The binder in this study covers a mostly helical surface of a bacterial DUF86 domain-containing protein, where acidic side chains surround a phenylalanine, a leucine and a tryptophan. It is a nanobody, with three binding loops (CDR1 to CDR3) on a framework.

Target: MILLTKLDSLQRCLARIVSKIPPGVEMLQRDLDLQDIIALNLERAVQVCVDIAAHVVAEFNTPAPATMAEGFDRLQELGVIAEETALRMKNAVGFRNISVHEYQKIDWLIVYRIITEHLDDFKDFARQVLDWSNDGDRNA

Starting nanobody: EVQLVESGGGLVQTGDSLRLSCAASGSTSGIRIMAWFRQAPGKQRELVARVNRSGSTLYADFAKVRFTISRDTAKQTVYLQMSSLRPEDTAVYYCAVIYGKDLYWGQGTQVTVSS

A model of the two together, with the target as the first chain:
């Protein structure tokens, strides 16, 4: 239930981003409102994925992750997600950390590449976690 | 509480096939997921494939075409069929199960693929 609520939140963030992808990077570079909508929802999508990872790790008898990136490493070590998915999600955390600290220096060419070429990384993560959660019976 | 017995490893040549198996014994009714991991020298242990109770699978990219995981729920046994083996598949292969809140490991079986 809590996991499904988090997955739904992720889907809404991704849908908002997709609805706002402009025809070219030039429009993103000059439209401050579009910048704010896309950056906010991308940051939220990353944060929800970090929250999902922490939630899933907490179901195991293992130490809590110390960092956002470590949560994805733990999911990979536990077999919940594949190694390539863990790497892609850690890259997303790296971008999110830069964008939070240096918002005025955000490279919108990189953001445009993420929203046009890498949103599937979030969808792949969600699918792997959902498949893990749908093993038929979490308590049996 | 759960014990895992692996078999099927060995020395093979490039292009060969090999089938690993792992039987779970003890309190097996709580096993949710059965999996194979591998660890090559100097590398981190990585998921090869996992299978849940309903038969749904996840494969690492390197395994998706050449390897097949399967599960016999009645015997609580998991298999890894490896085809078209390459020297880079050389590793210790570990059986793993998720039981309740814990991940249990087998002892590992060596697979060595000569060129």
């Amino acid at each position: 239930m809590i996991l499904l609520t988090k997955l739904d939140s992720l889907q809404r963030c991704l849908a908002r981003i997709v609805s706002k992808i402009p025809p070219g990077v030039e429009m993103l570079q000059r439209d401050l409102d579009l910048q704010d909508i896309i950056a906010l929802n991308l940051e939220r999508a990353v944060q929800v994925c970090v929250d999902i990872a922490a939630h899933v790790v907490a179901e195991f008898n293992t130490p809590a992750p110390a960092t956002m990136a470590e949560g994805f490493d733990r999911l990979q070590e536990l077999g919940v997600i594949a190694e390539e998915t863990a790497l892609r999600m850690k890259n997303a955390v790296g971008f999110r950390n830069i964008s939070v600290h240096e918002y005025q220096k955000i490279d919108w060419l990189i953001v445009y590449r993420i929203i046009t070429e890498h949103l599937d990384d979030f969808k792949d993560f969600a699918r792997q976690v959902l498949d893990w959660s749908n093993d038929g019976d979490r308590n049996a | 509480e759960v014990q895992l017995v692996e078999s099927g490893g060995g020395l093979v040549q490039t292009g060969d096939s090999l089938r690993l198996s792992c039987a779970a014994s003890g309190s097996t009714s709580g096993i949710r997921i059965m999996a194979w991991f591998r660890q090559a020298p100097g590398k981190q242990r990585e998921l090869v494939a996992r299978v849940n109770r309903s038969g749904s699978t996840l494969y690492a990219d390197f395994a998706k075409v050449r390897f097949t995981i399967s599960r016999d729920t009645a015997k609580q046994t998991v298999y890894l069929q490896m085809s078209s083996l390459r020297p880079e598949d050389t590793a210790v292969y570990y059986c793993a199960v998720i039981y309740g809140k814990d991940l249990y490991w087998g002892q590992g079986t060596q697979v060595t693929v000569s060129s």

All structures and binding effects here are computed estimates, untested by experiment. Numbering is sequential along each chain, not by an antibody scheme. Replaced residues are the binder's, and the partners they touch are the target's. Each trial modifies the running best and is compared with it.

Problem 1. In CDR1, glycine 30, with no steady contact, goes to leucine, and arginine 32, resting on Trp132, to serine. In CDR2, leucine 58, against Ile81 and Gln128, goes to tryptophan. What does this do to predicted affinity?

Solution. Lowers it sharply. No reliable pose emerges, so contacts cannot explain why. The starting design stays.

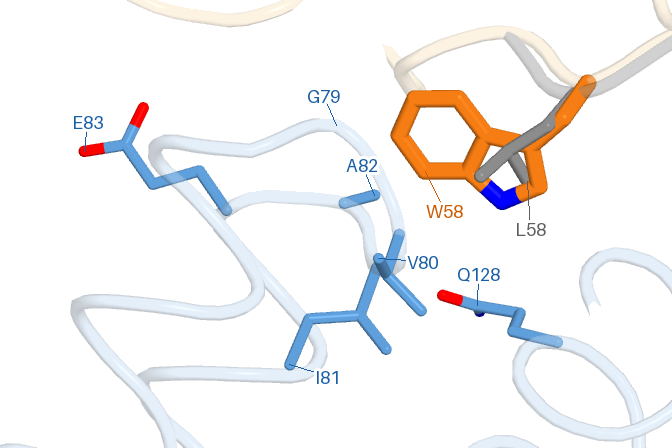
Leucine 58 to tryptophan, overlaid on the earlier pose near target Ile81 and Gln128, with the old side chain gray, the new orange and the target blue. In every panel, a dashed line is a polar contact in that particular model; the text counts only contacts that most of the models share.

Problem 2. Leucine 58 again goes to tryptophan, now with CDR3's aspartate 102 to glutamate. Asp102 hydrogen-bonds to Asn61. Is the predicted effect positive, negative or null?

Solution. Strongly negative, again without a dependable pose. Trp58 is a shared suspect but is never tested alone. Neither replacement is kept.

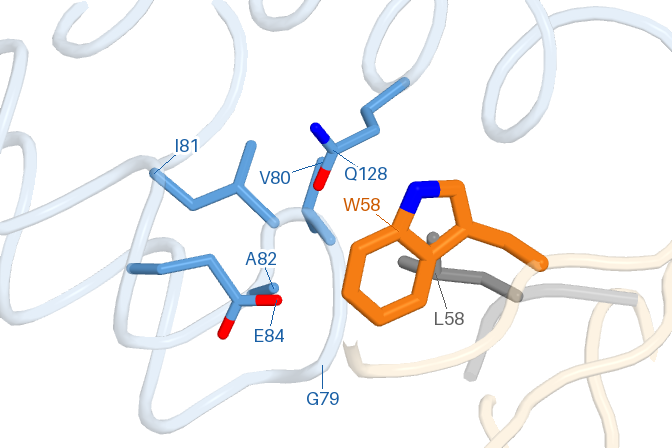
Leucine 58 to tryptophan, near target Ile81 and Gln128.

Problem 3. Assume CDR1's isoleucine 33, on Trp132, goes to arginine, and CDR3's leucine 103, on Leu78, to isoleucine. Is binding predicted to drop?

Solution. No, it is predicted to rise greatly, and this becomes the running best. Arg33 lies against Trp132 and Asp135 and hydrogen-bonds to the Trp132 backbone, while Ile103 keeps Leu78. Binder Ile98 gains Trp132, and binder Leu58 leaves Ile81. Arginine plausibly suits this acidic edge, but either replacement could be responsible.

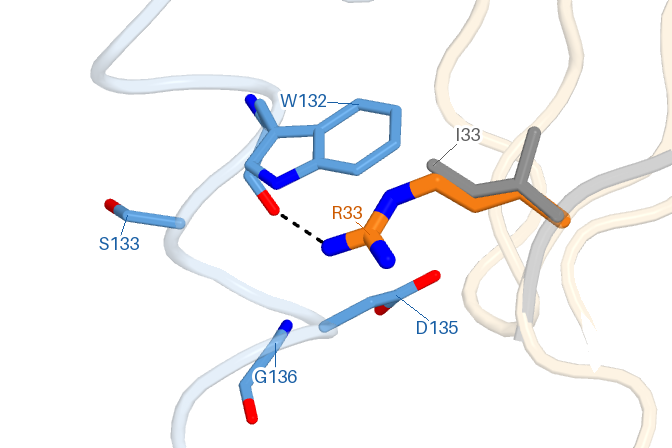
Isoleucine 33 to arginine, near target Trp132 and Asp135.

Problem 4. CDR2's serine 56, hydrogen-bonded to Asp131, goes to alanine, and isoleucine 103, on Leu78, returns to leucine. What happens to predicted affinity?

Solution. It falls, so both are dropped. Ala56 makes no steady contact, and Leu103 still meets Leu78. The missing hydroxyl or leucine's different branching may be the cost.

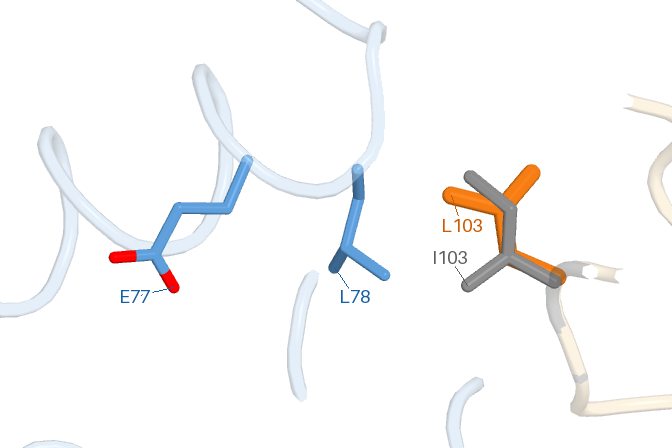
Isoleucine 103 to leucine, near target Glu77 and Leu78.

Problem 5. CDR2's arginine 50 hydrogen-bonds to the backbones of Gly79, Val80 and Gln128, salt-bridges Asp131 and rests on Trp132. Rate arginine 50 to lysine together with aspartate 102 to serine, at the Asn61 contact.

Solution. Strongly negative for predicted affinity, with no trustworthy pose, and neither stays. Lysine keeps the charge but probably cannot reproduce arginine's spread of hydrogen bonds. Ser102 may also contribute.

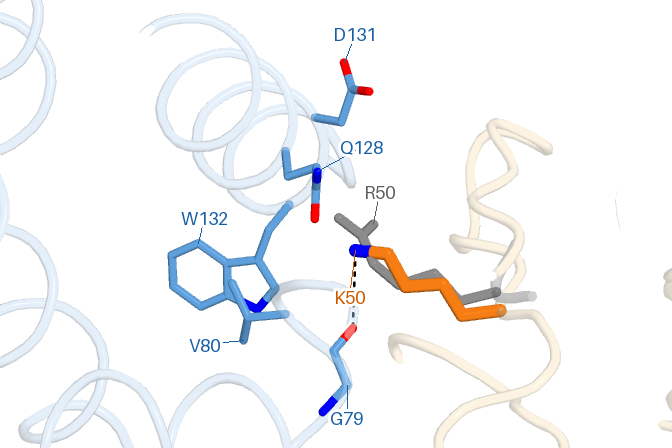
Arginine 50 to lysine, near target Gly79, Asp131 and Trp132.

Problem 6. Assume serine 56 goes to arginine, leucine 58 to glutamate and aspartate 102 to tyrosine. The old residues touch Asp131, Gln128 and Asn61, respectively. Is binding predicted to drop?

Solution. Yes, steeply, and the running best stands. The pose is uncertain, though Glu58 could be repelled by target Asp131.

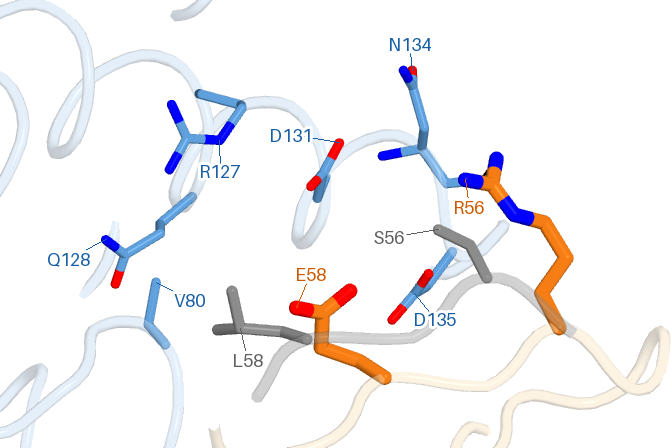
Serine 56 to arginine and leucine 58 to glutamate, near target Gln128 and Asp131.

Problem 7. Leucine 58, on Gln128, goes to tyrosine, and CDR3's isoleucine 98, against Phe60 and Trp132, to methionine. What does this do to predicted affinity?

Solution. Raises it, and both carry forward. Tyr58 lies against Asp131, and Met98 keeps both aromatic partners. Binder Arg50 gains a salt bridge to Asp135 while losing its Val80 and Gln128 bonds. Binder Asn52 bonds to the Asp135 backbone, and framework Phe37 reaches Leu78. The benefit may come from this wider resettling.

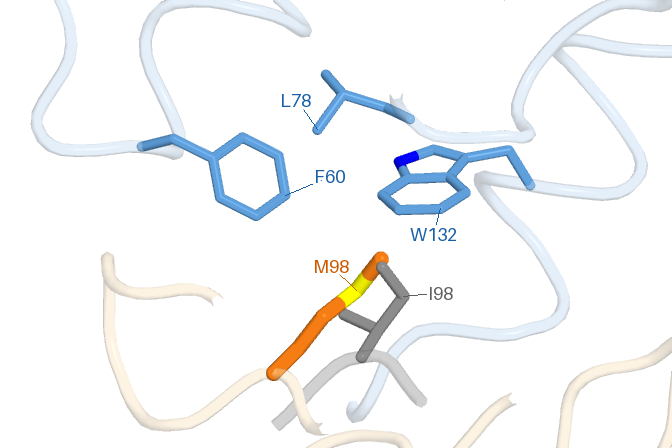
Isoleucine 98 to methionine, near target Phe60, Leu78 and Trp132.

Problem 8. Arginine 33, now on Trp132 and salt-bridged to Asp135, goes to asparagine. CDR2's asparagine 52, bonded to the Asp135 backbone, goes to lysine, and tyrosine 58, on Asp131, to asparagine. Positive, negative or null?

Solution. Strongly negative, as predicted by the model, so none is kept. Lys52 salt-bridges Asp135 and bonds to the Asp131 backbone, but Asn33 loses steady contact and Asn58 only grazes the target. Binder Arg50 loses its Asp135 bridge, and Met98 leaves Trp132. These losses apparently outweigh the new bonds.

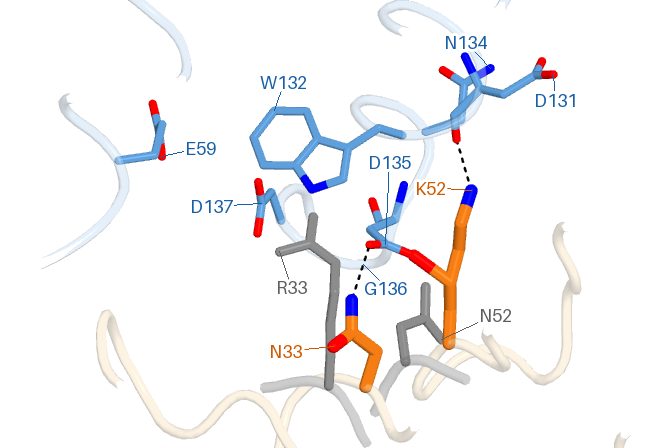
Asparagine 52 to lysine and arginine 33 to asparagine, near target Asp131, Trp132 and Asp135.

Problem 9. Assume arginine 33, against Trp132 and Asp135, goes to phenylalanine, and tyrosine 58, on Asp131, to lysine. Is binding predicted to drop?

Solution. Yes, by a wide margin, and both are discarded. Lys58 salt-bridges Asp131, yet Phe33 merely brushes Trp132. A new charge pair seemingly cannot make up for the lost contacts.

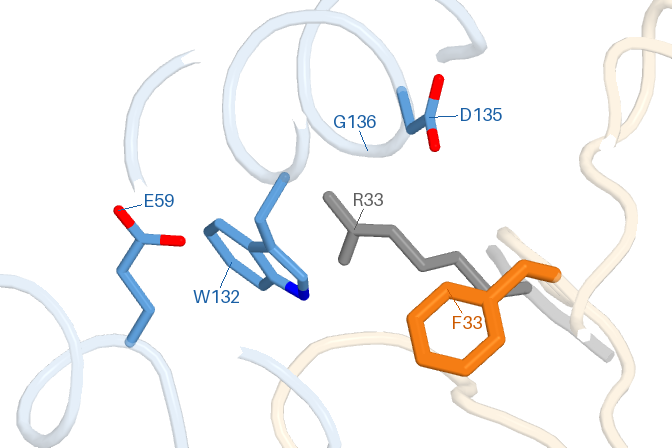
Arginine 33 to phenylalanine, near target Trp132 and Asp135.

Problem 10. Arginine 33 goes to glycine, CDR2's arginine 53 to lysine and aspartate 102 to leucine. The first meets Trp132 and Asp135, the second grazes Asp137, and the third bonds to Asn61. What happens to predicted affinity?

Solution. It plunges, and the running best holds. With no credible pose, the cause is unresolved, though Gly33 and Leu102 have no side-chain groups for polar bonds.

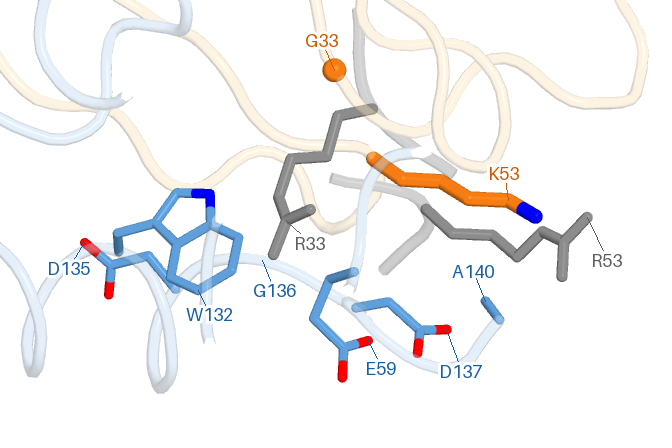
Arginine 33 to glycine and arginine 53 to lysine, near target Trp132, Asp135 and Asp137.

Problem 11. Rate arginine 33 to isoleucine, serine 54 to glycine and methionine 98 to isoleucine. Arg33 meets Trp132 and Asp135, CDR2's Ser54 has no steady partner, and Met98 meets Phe60 and Trp132.

Solution. Null, most likely: predicted binding stays about level, and the running best is retained. Ile33 holds Trp132, Ile98 holds both rings, and Gly54 stays free. The salt bridge from position 33 thus looks dispensable here, provided packing survives.

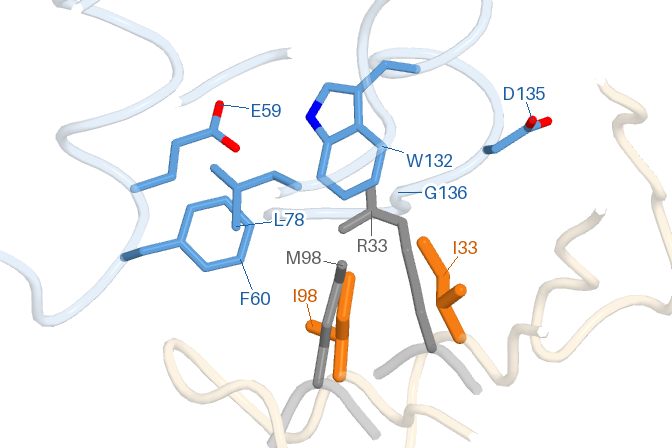
Arginine 33 to isoleucine and methionine 98 to isoleucine, near target Phe60, Trp132 and Asp135.

Problem 12. Assume serine 54, without steady contact, goes to asparagine, serine 56, now skimming Asp135, to leucine, and methionine 98, against Phe60 and Trp132, to tyrosine. Is binding predicted to drop?

Solution. No, it is predicted to rise, and all three join the running best. Asn54 brushes Asn139, and Leu56 settles against Asp135. Tyr98 keeps both rings and hydrogen-bonds to the Leu78 backbone. A ring tipped with a hydroxyl plausibly suits this site, though the credit cannot be divided.

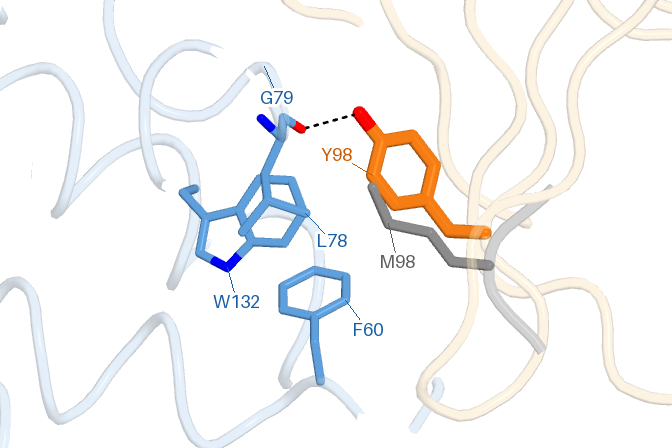
Methionine 98 to tyrosine, near target Phe60, Leu78 and Trp132.

Problem 13. Arginine 50, touching Gly79, Trp132 and Asp135, goes to tyrosine, and tyrosine 98, touching Phe60, Leu78 and Trp132, to threonine. What does this do to predicted affinity?

Solution. Lowers it greatly, and neither is kept. Tyr50 hydrogen-bonds to Asp131, Thr98 retains only Trp132, and the pose shifts. Binder Arg32 picks up Trp132 and Asp135 as Arg33 loses its bonds to them. The replaced pair probably helped hold the nanobody in position.

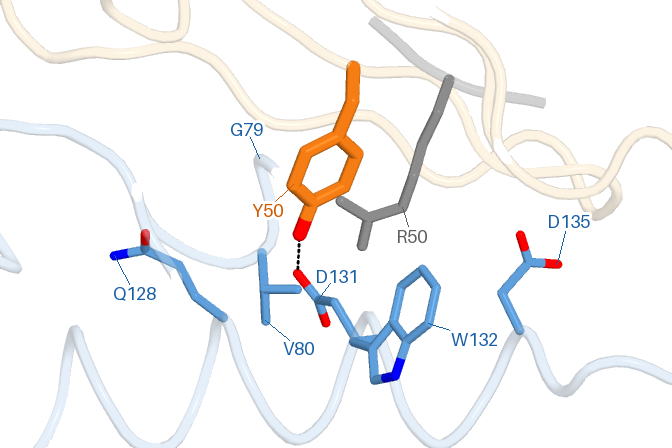
Arginine 50 to tyrosine, near target Gly79, Asp131, Trp132 and Asp135.

Problem 14. Rate leucine 56 to tyrosine with isoleucine 103 to arginine. Leu56 rests on Asp135, and Ile103 on Phe60 and Leu78.

Solution. Strongly negative for predicted affinity, so both are rejected. No convincing pose forms, but burying a charge against those nonpolar partners is a plausible penalty.

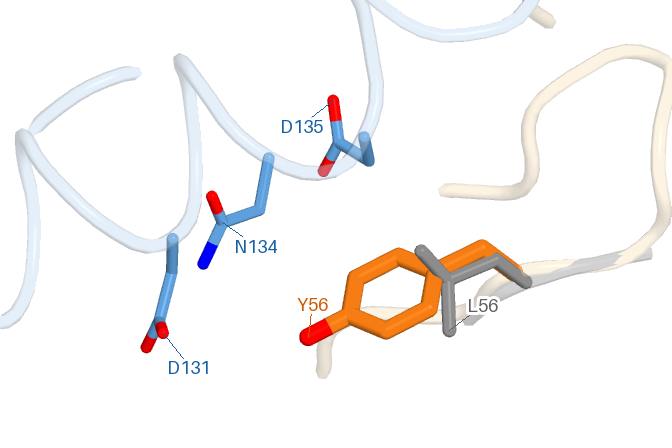
Leucine 56 to tyrosine, overlaid on the earlier pose near target Asp131 and Asp135.

Problem 15. Assume arginine 53, now on Asn139, goes to proline, tyrosine 98 to aspartate and isoleucine 103 to threonine. The latter two share Phe60 and Leu78, and Tyr98 also meets Trp132. Is binding predicted to drop?

Solution. Yes, heavily, leaving the running best in place. The pose is unreliable. Smaller polar residues may cover the hydrophobic patch poorly, and proline could distort CDR2.

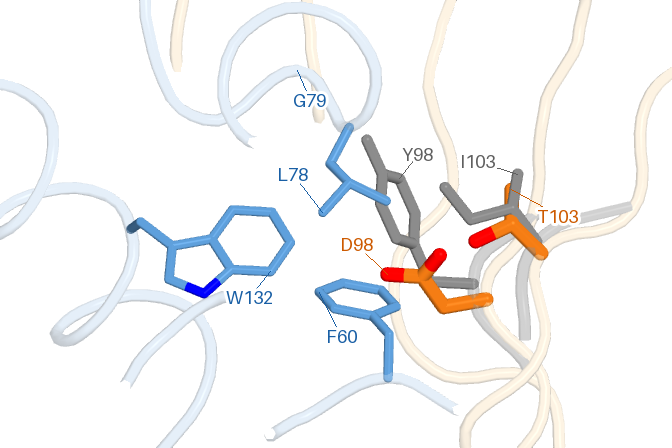
Tyrosine 98 to aspartate and isoleucine 103 to threonine, overlaid on the earlier pose near target Phe60, Leu78 and Trp132.

Problem 16. Arginine 33 goes to leucine and arginine 50 to isoleucine. Both rest on Trp132, salt-bridge Asp135 and bond to the target's backbone. What happens to predicted affinity?

Solution. It falls steeply, with no dependable pose, and neither stays. Since Ile33 was tolerated earlier, losing Arg50, or both charges together, is the likelier cause.

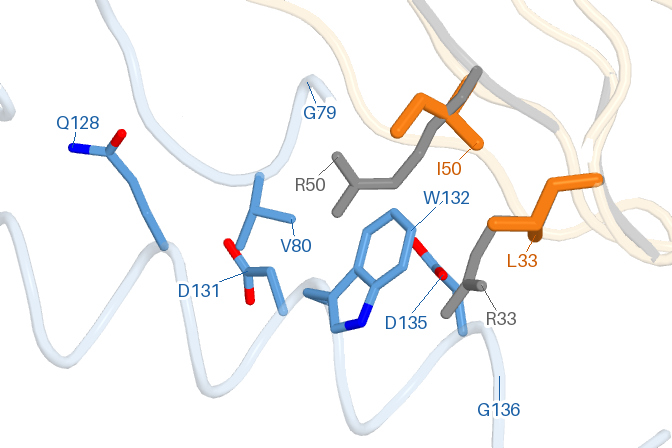
Arginine 50 to isoleucine and arginine 33 to leucine, overlaid on the earlier pose near target Gly79, Trp132 and Asp135.

The overall best comes from trial 12, with a confidently modelled interface and far better predicted binding than the start. It carries Arg33, Asn54, Leu56, Tyr58, Tyr98 and Ile103.

Final nanobody: EVQLVESGGGLVQTGDSLRLSCAASGSTSGIRRMAWFRQAPGKQRELVARVNRNGLTYYADFAKVRFTISRDTAKQTVYLQMSSLRPEDTAVYYCAVYYGKDIYWGQGTQVTVSS

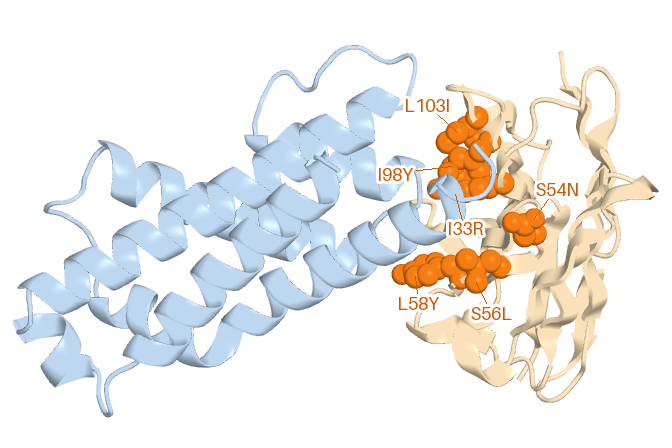
The whole final complex, with the target pale blue, the binder pale orange and side chains that differ from the start as orange spheres.

The predictions favor covering the target's Phe60, Leu78 and Trp132 with large, mostly nonpolar side chains: tyrosine at binder position 98, which adds a backbone hydrogen bond, and isoleucine at 103. Around the target's Asp131 and Asp135, they favor Arg50, Asn52, Leu56 and Tyr58. Position 33 should pack against Trp132, as arginine and isoleucine both do, and Asp102 should keep its bond to target Asn61.

They disfavor replacing Arg50 or Asp102, placing tryptophan at 58, putting charged or small polar residues at 98 and 103, and trading packing for a new salt bridge. Every trial combines replacements, so these preferences for single positions remain inferences.